Engineer: The surface this nanobody covers is a patch of helices and neighbouring strands on YfiT, a metal-dependent hydrolase from Priestia.

The target sequence is: METTIVKLNEWVVKLPKKLEVLSEAEASNRPAPKKWSPKEIVGHLCDSAIHNLQRFINVQHEKNPCVLTPYKQDEWVELQHYQDTSMKEVVALWRSLNKQIASVLLHIPIEKHMYQFELGDGKFVSLQWLAKDYIAHLEHHIKQIDAQMPLGGKEDEKRT

The starting nanobody is: QVQLQESGGGLVQPGGSLRLSCAASGFTFSDSDMSWVRQAPGKGLEVVSDIDGEEGDAYYADSVRGRFTISRDNAKNTLYLQMNSLKPEDTAVYYCAKMVPFFSGPGYTYRGPGTQVTVSS

Here is the predicted structure of the unmutated complex.
Amino acid sequence: METTIVKLNEWVVKLPKKLEVLSEAEASNRPAPKKWSPKEIVGHLCDSAIHNLQRFINVQHEKNPCVLTPYKQDEWVELQHYQDTSMKEVVALWRSLNKQIASVLLHIPIEKHMYQFELGDGKFVSLQWLAKDYIAHLEHHIKQIDAQMPLGGKEDEKRT
Amino acid sequence: QVQLQESGGGLVQPGGSLRLSCAASGFTFSDSDMSWVRQAPGKGLEVVSDIDGEEGDAYYADSVRGRFTISRDNAKNTLYLQMNSLKPEDTAVYYCAKMVPFFSGPGYTYRGPGTQVTVSS
């Protein structure tokens, strides 16, 4: 659990700084008709934070195993209207939600780390593993944002 | 293809010990988070212990903490569960499981066919 919290706190500082270089036009640019813009990707991370904050809290006081209900991520991004919101505001929401997740995770006592979620079809995961998976999902989408940034992948050219 | 095969189960008296092994193939074992889960007769699955990829952190259900030890040998692609001070309540089929990140797959764990552990006088 400690490593997961350290990684999250580092991203709470690093991700807003990384995104400051994008103009609103760049942040709102969808690279293809069926792909999210960088702003919509950060919006999806806000939706992920909302759902997982509830999961991390609910498993601690509900009967075990707690049912893990998936959500419709495309519908959530569409209905949140992130494209009509400034990137600054979406990043502020993301940062606040993740500060609260870090606080919740920090206070989970060791005896609750192995509380279980039920996924259906006889599948289970532990609370500590789901928290680790939450960070892996965040990092996956940060790589997706990096791939959409205009200057990514260019090498420095040698002088003439 | 992911393949997991548990072994080392058997009949043991209360207070005894067993060591379970899980032979793994078809994936990069050293990068994978692994788990031991068990199913007592007429009960649902219970996650007993998790271990991170490589020599990462180990986690234990409260019912087994201090008695069970999870370990891995990445050179042999093998997961272990050392079970000491066994109790009748530990009677179950024990499964080795490979954890799959939700965003990278169909959102499920792979598990083997299991090995029976019976703790009885």

How is each swap in the binder judged?

Analyst: Against the incumbent, the best design so far. All structures and binding effects are predictions drawn from evaluating modelled interfaces, and none is measured. Numbering is sequential along each chain and follows no antibody scheme.

Engineer: What does the first step, Met99Pro in CDR3, do?

Analyst: It is predicted to weaken binding greatly. Methionine rests against the target's Val125 and Trp129, whereas proline reaches only Trp129. Lost hydrophobic cover and a constrained backbone may both contribute.

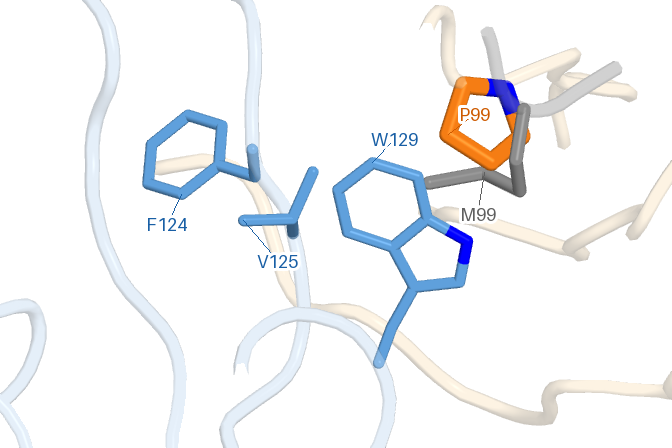
Met99Pro, with the old side chain gray, the new one orange, and target Phe124, Val125 and Trp129 blue. Throughout, dashed lines are the polar contacts of just the one model drawn; the text goes by what most predictions agree on, which may be fewer bonds.

Engineer: And Pro101Arg, in the same loop?

Analyst: The modelled interface deteriorates. Proline only grazes target Trp129 and Asp133. Arginine reaches target Ala136 but brings its positive charge near Lys132, which probably repels it. The binder's Phe102 also loses contact with target Leu119.

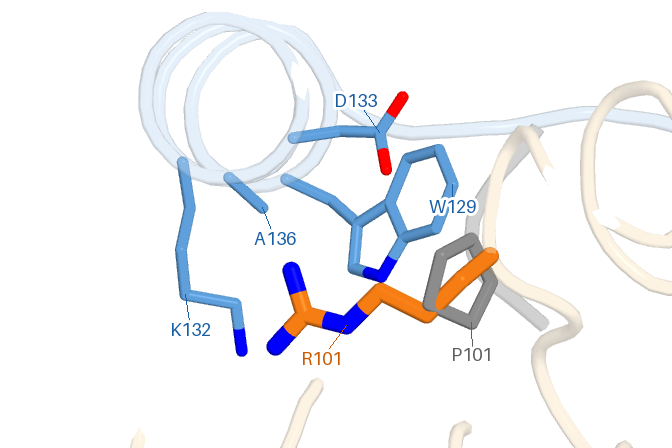
Pro101Arg beside target Trp129, Lys132, Asp133 and Ala136.

Engineer: What about Phe103Gly, further along CDR3?

Analyst: That is predicted to impair binding. The ring lies against target Ala136, His137 and His140, while glycine, lacking a side chain, makes no lasting contact. Binder Phe102 again slips off target Leu119.

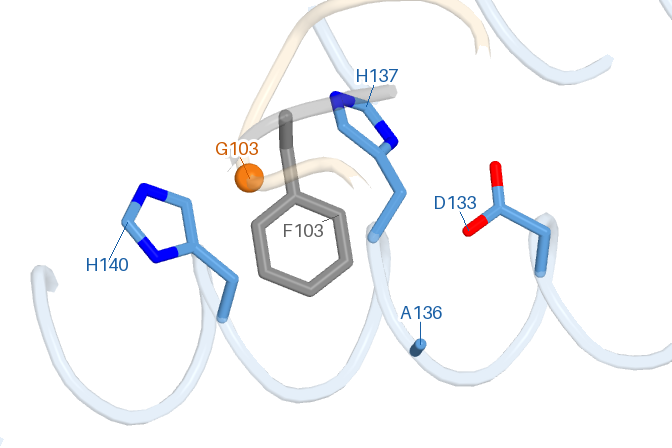
Phe103Gly with target Ala136, His137 and His140.

Engineer: How does Asp52Tyr in CDR2 fare?

Analyst: It is predicted to be tolerated, with no clear gain, so the incumbent stays. A salt bridge to target Lys132 gives way to packing against Gln128, Trp129 and Lys132 and a hydrogen bond to the Trp129 backbone. Binder Asp50 and Tyr59 each lose a hydrogen bond, so gains and losses may cancel.

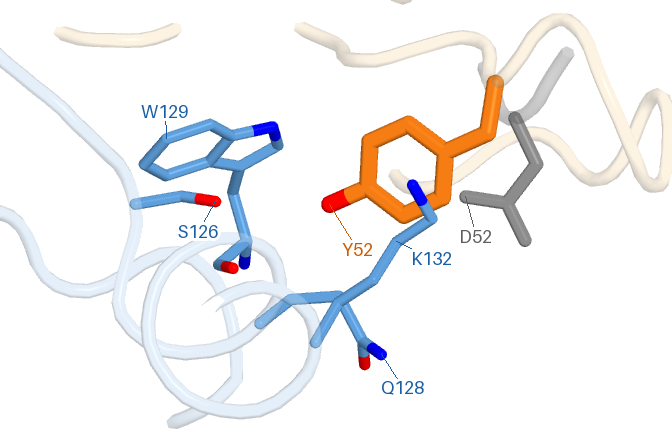
Asp52Tyr near target Gln128, Trp129 and Lys132.

Engineer: And Tyr59Trp, also in CDR2?

Analyst: It is predicted to be highly damaging. Tyrosine hydrogen-bonds to the target's Met1 backbone and sits against Met114 and Gln128. Tryptophan is bulkier and lacks the hydroxyl, which could matter, but the variant has no reliable placement to inspect.

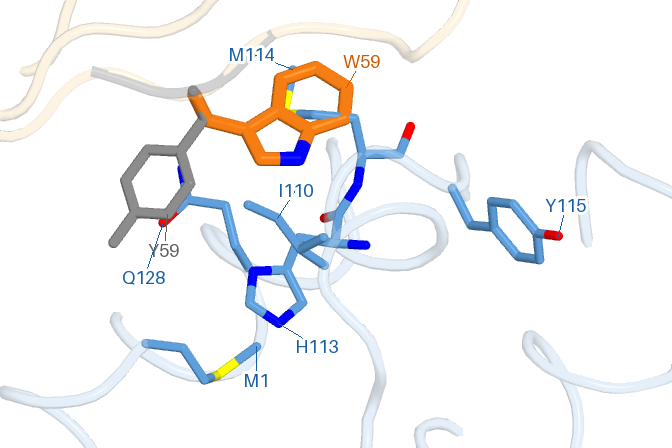
Tyr59Trp laid onto the earlier design's pose, near target Met1, Met114 and Gln128.

Engineer: What follows from Val100Asp in CDR3?

Analyst: The modelled interface deteriorates sharply, and the binder's position becomes uncertain. Valine merely brushes target Trp129, so the contacts don't explain this. A charge here might disturb the loop's own shape.

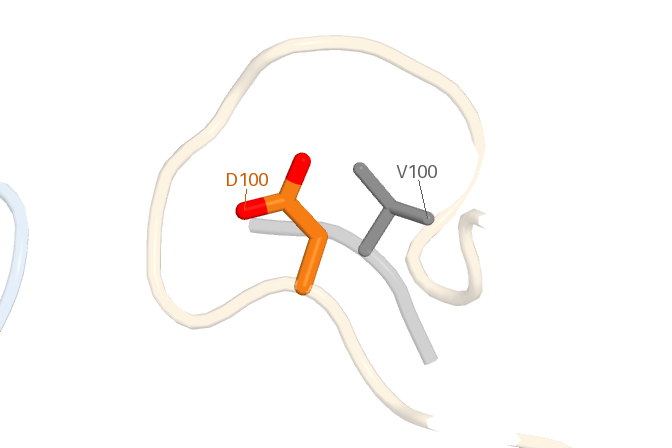
Val100Asp, with no target residue close enough to draw.

Engineer: Back in CDR2, what does Asp50Ser do?

Analyst: It is predicted to weaken binding severely. Aspartate touches target Met114 and hydrogen-bonds to Ser126 and Gln128. Serine may be too short to bridge those partners, though no dependable arrangement emerges to show it.

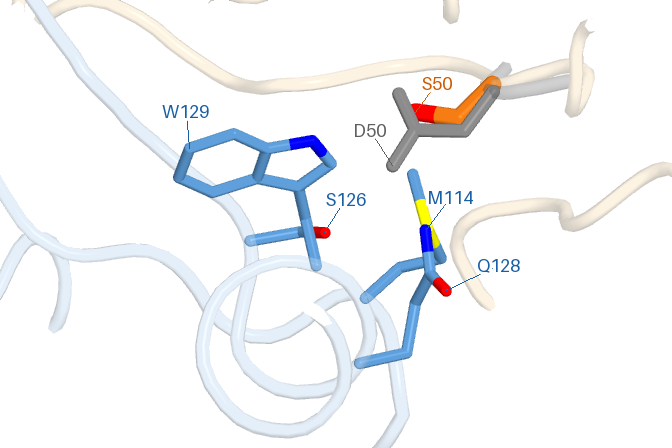
Asp50Ser with target Met114, Ser126 and Gln128.

Engineer: And Asp33Trp in CDR1?

Analyst: That is predicted to impair binding heavily. Aspartate nestles against target Trp129 and Lys132, forming a hydrogen bond with the first and a salt bridge with the second. Tryptophan's contacts are uncertain, but losing the charge and adding bulk are plausible causes.

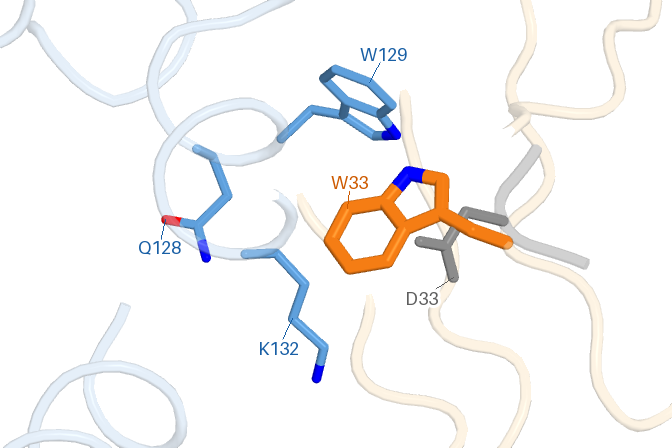
Asp33Trp beside target Gln128, Trp129 and Lys132.

Engineer: What about Asp50Leu?

Analyst: It is predicted to be very damaging, and the binder cannot be placed with confidence. Leucine is roughly aspartate's size, but its side chain cannot hydrogen-bond to target Ser126 or Gln128. Together with serine, it suggests this site needs both reach and polarity.

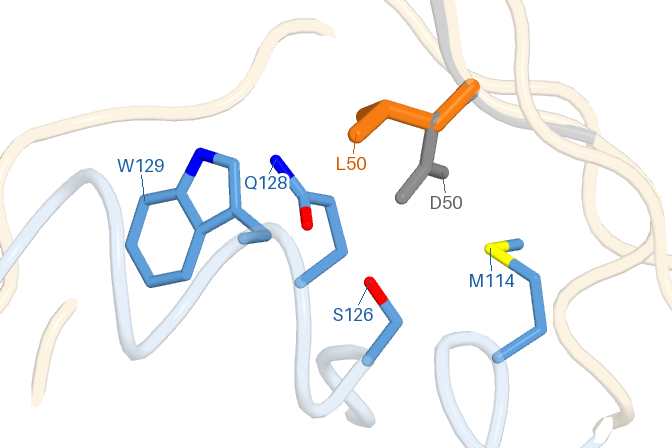
Asp50Leu among target Met114, Ser126, Gln128 and Trp129.

Engineer: How does Phe103Met compare with the incumbent?

Analyst: The modelled interface holds about level, and the swap is not kept. Methionine retains target His137, trades Ala136 and His140 for Asn52, Leu130, Asp133 and Tyr134, and adds a backbone hydrogen bond to Asp133. Binder Ser104 picks up target His140. A flexible hydrophobic side chain apparently finds comparable packing.

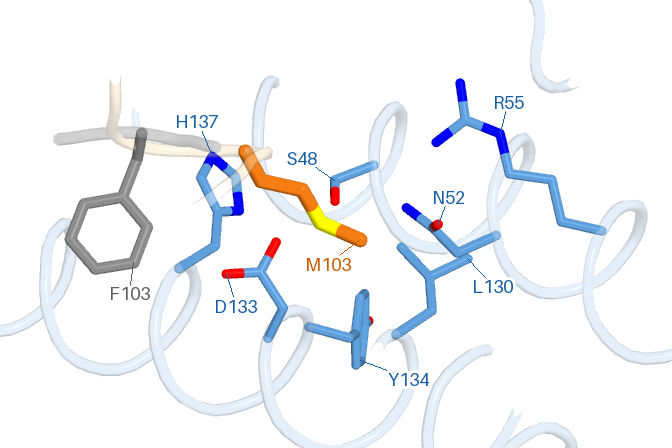
Phe103Met with target Asn52, Leu130, Asp133, Tyr134 and His137.

Engineer: And its neighbour, Phe102Leu?

Analyst: This is predicted to strengthen binding, and it joins the incumbent. Phenylalanine contacts target Leu68, Leu119, Val125 and Leu130. Leucine instead settles against Trp129 and Asp133, keeping the backbone hydrogen bond to Asp133. The smaller side chain may fit that helix better despite having fewer partners.

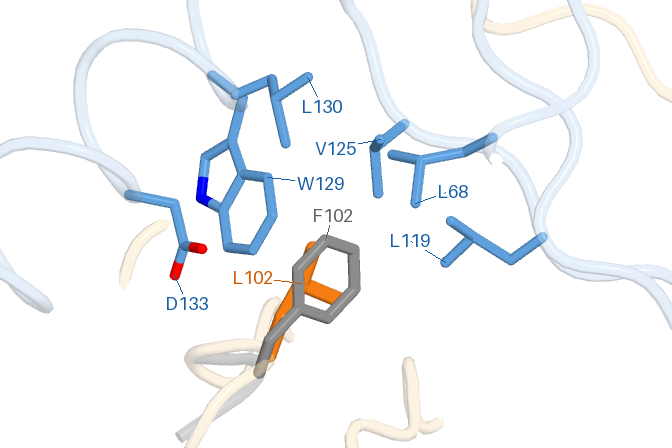
Phe102Leu amid target Leu68, Leu119, Val125, Trp129, Leu130 and Asp133.

Engineer: With Leu102 in the binder, what does Met99Pro do?

Analyst: It is again predicted to weaken binding, though less drastically. Proline keeps target Trp129 and loses Val125, and binder Asp33 stops packing against target Lys132. Methionine's reach seems useful in both backgrounds.

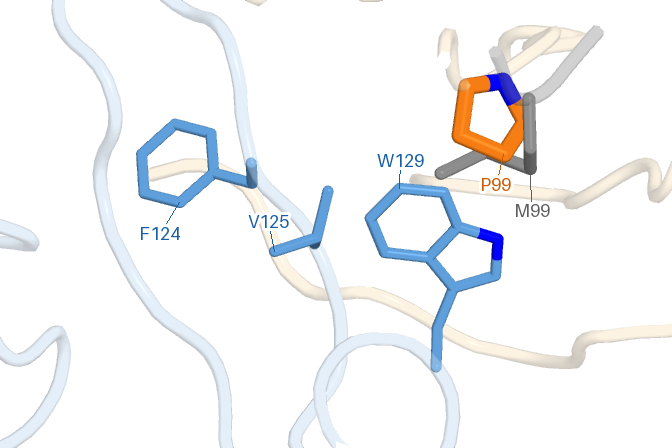
Met99Pro near target Phe124, Val125 and Trp129.

Engineer: What about Glu55Asp in CDR2?

Analyst: The modelled interface improves, so the swap is carried forward. Glutamate simply leans on target Thr3, whereas aspartate hydrogen-bonds to it. The shorter chain probably positions the same charged group better. Binder Tyr59 also gains contact with target His113.

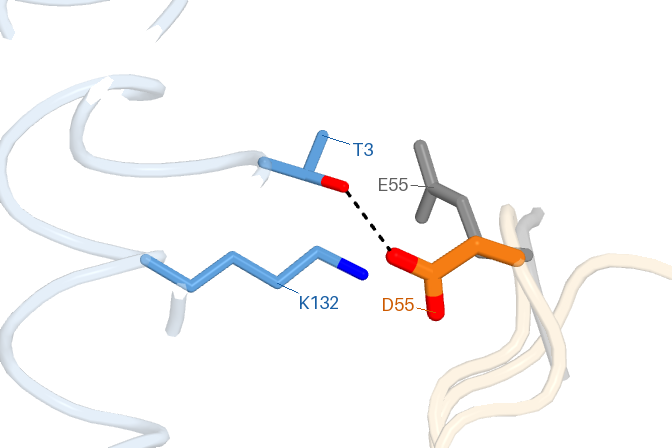
Glu55Asp with target Thr3 and Lys132.

Engineer: And Tyr59Arg on that incumbent?

Analyst: It is predicted to impair binding greatly. Arginine keeps target Met114 and Gln128, even hydrogen-bonding to the latter, but loses His113 and the Met1 backbone bond. Binder Leu45, Asp50 and Arg65 lose hydrogen bonds to target Gln116, Gln128 and Ile110 respectively, suggesting a disturbance that spreads.

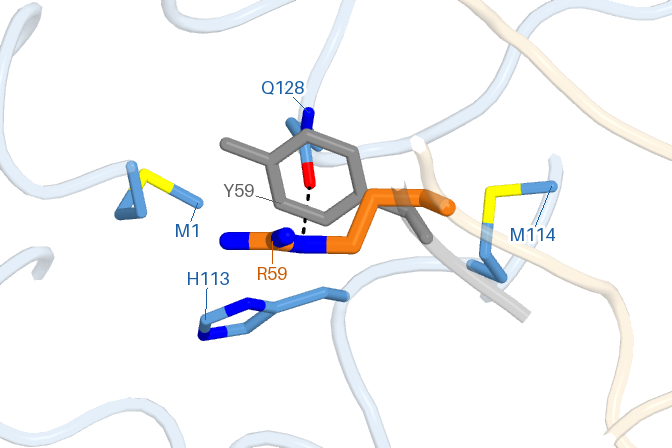
Tyr59Arg beside target Met1, His113, Met114 and Gln128.

Engineer: How does Phe103Ser turn out?

Analyst: The modelled interface deteriorates badly. Small, polar serine offers no stable replacement for the ring's contacts with target Ala136, His137 and His140, and binder Tyr59 loses target His113. As with glycine, missing hydrophobic bulk is the likely cause.

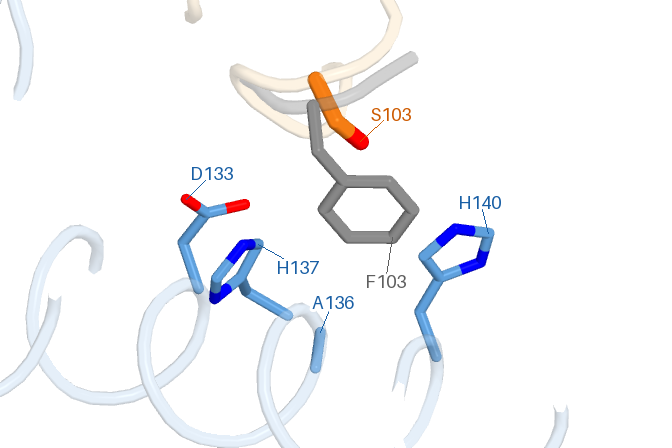
Phe103Ser near target Ala136, His137 and His140.

Engineer: What does Asp50Ser do in this background?

Analyst: Once more, it is predicted to be severely damaging. Serine scarcely reaches target Met114, and the hydrogen bonds to Ser126 and Gln128 vanish, supporting the idea that reach matters. Binder Tyr59 also parts from target His113.

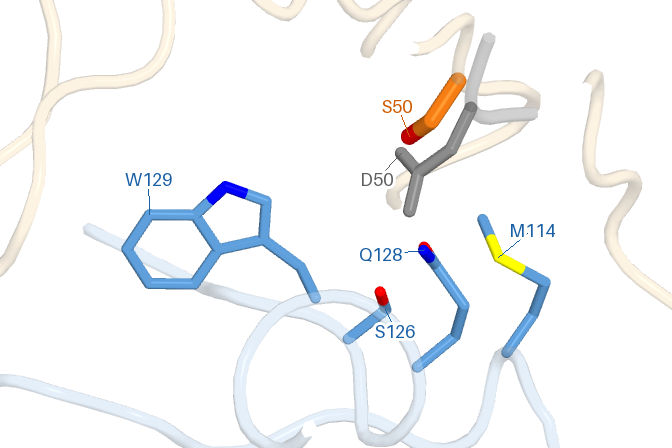
Asp50Ser alongside target Met114, Ser126 and Gln128.

Engineer: And Tyr108Asn in CDR3?

Analyst: This step is predicted to be advantageous and gives a new incumbent. Tyrosine lies against target Lys123, while the smaller asparagine only skims it. The contacts don't account for the gain.

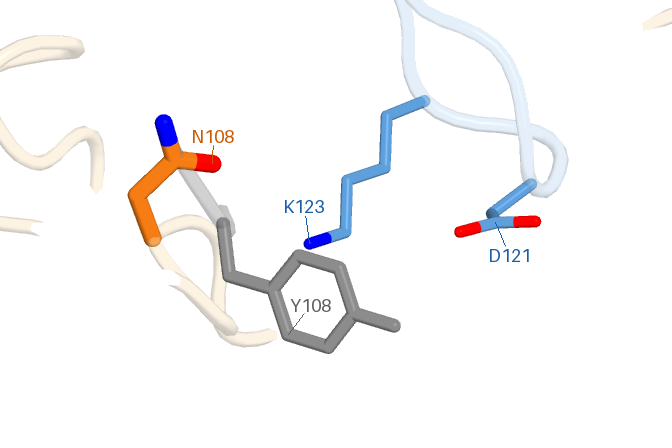
Tyr108Asn with target Asp121 and Lys123.

Engineer: Which design comes out best overall?

Analyst: The one combining Phe102Leu, Glu55Asp and Tyr108Asn. It is predicted to bind far better than the start, and its interface is modelled with confidence.

Its sequence is: QVQLQESGGGLVQPGGSLRLSCAASGFTFSDSDMSWVRQAPGKGLEVVSDIDGEDGDAYYADSVRGRFTISRDNAKNTLYLQMNSLKPEDTAVYYCAKMVPLFSGPGNTYRGPGTQVTVSS

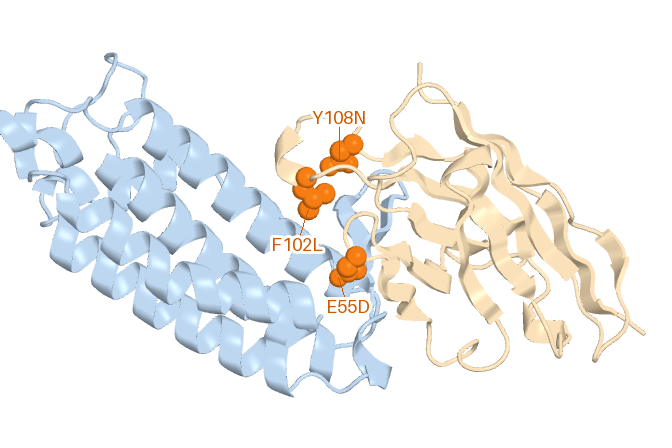
The whole final complex, with the target pale blue, the binder pale orange, and the side chains from Glu55Asp, Phe102Leu and Tyr108Asn as orange spheres.

Engineer: So what does this target want from a binder?

Analyst: The predictions favor short acidic side chains in CDR1 and CDR2: Asp33 for target Trp129 and Lys132, Asp50 for target Ser126 and Gln128, and Asp55 for target Thr3. Binder position 52 accepts aspartate or tyrosine, while 59 prefers tyrosine, whose ring packs and whose hydroxyl can hydrogen-bond. Framework Leu45 and Val47 cover target Gln116 and Phe124, though no swap tests them.

In CDR3, they favor hydrophobic side chains: methionine at 99, leucine over phenylalanine at 102, and phenylalanine or methionine at 103. At 108, asparagine is preferred to tyrosine. They argue against proline at 99, aspartate at 100, arginine at 101 near target Lys132, tiny side chains at 103, tryptophan at 33, tryptophan or arginine at 59, and giving up the carboxylate at 50.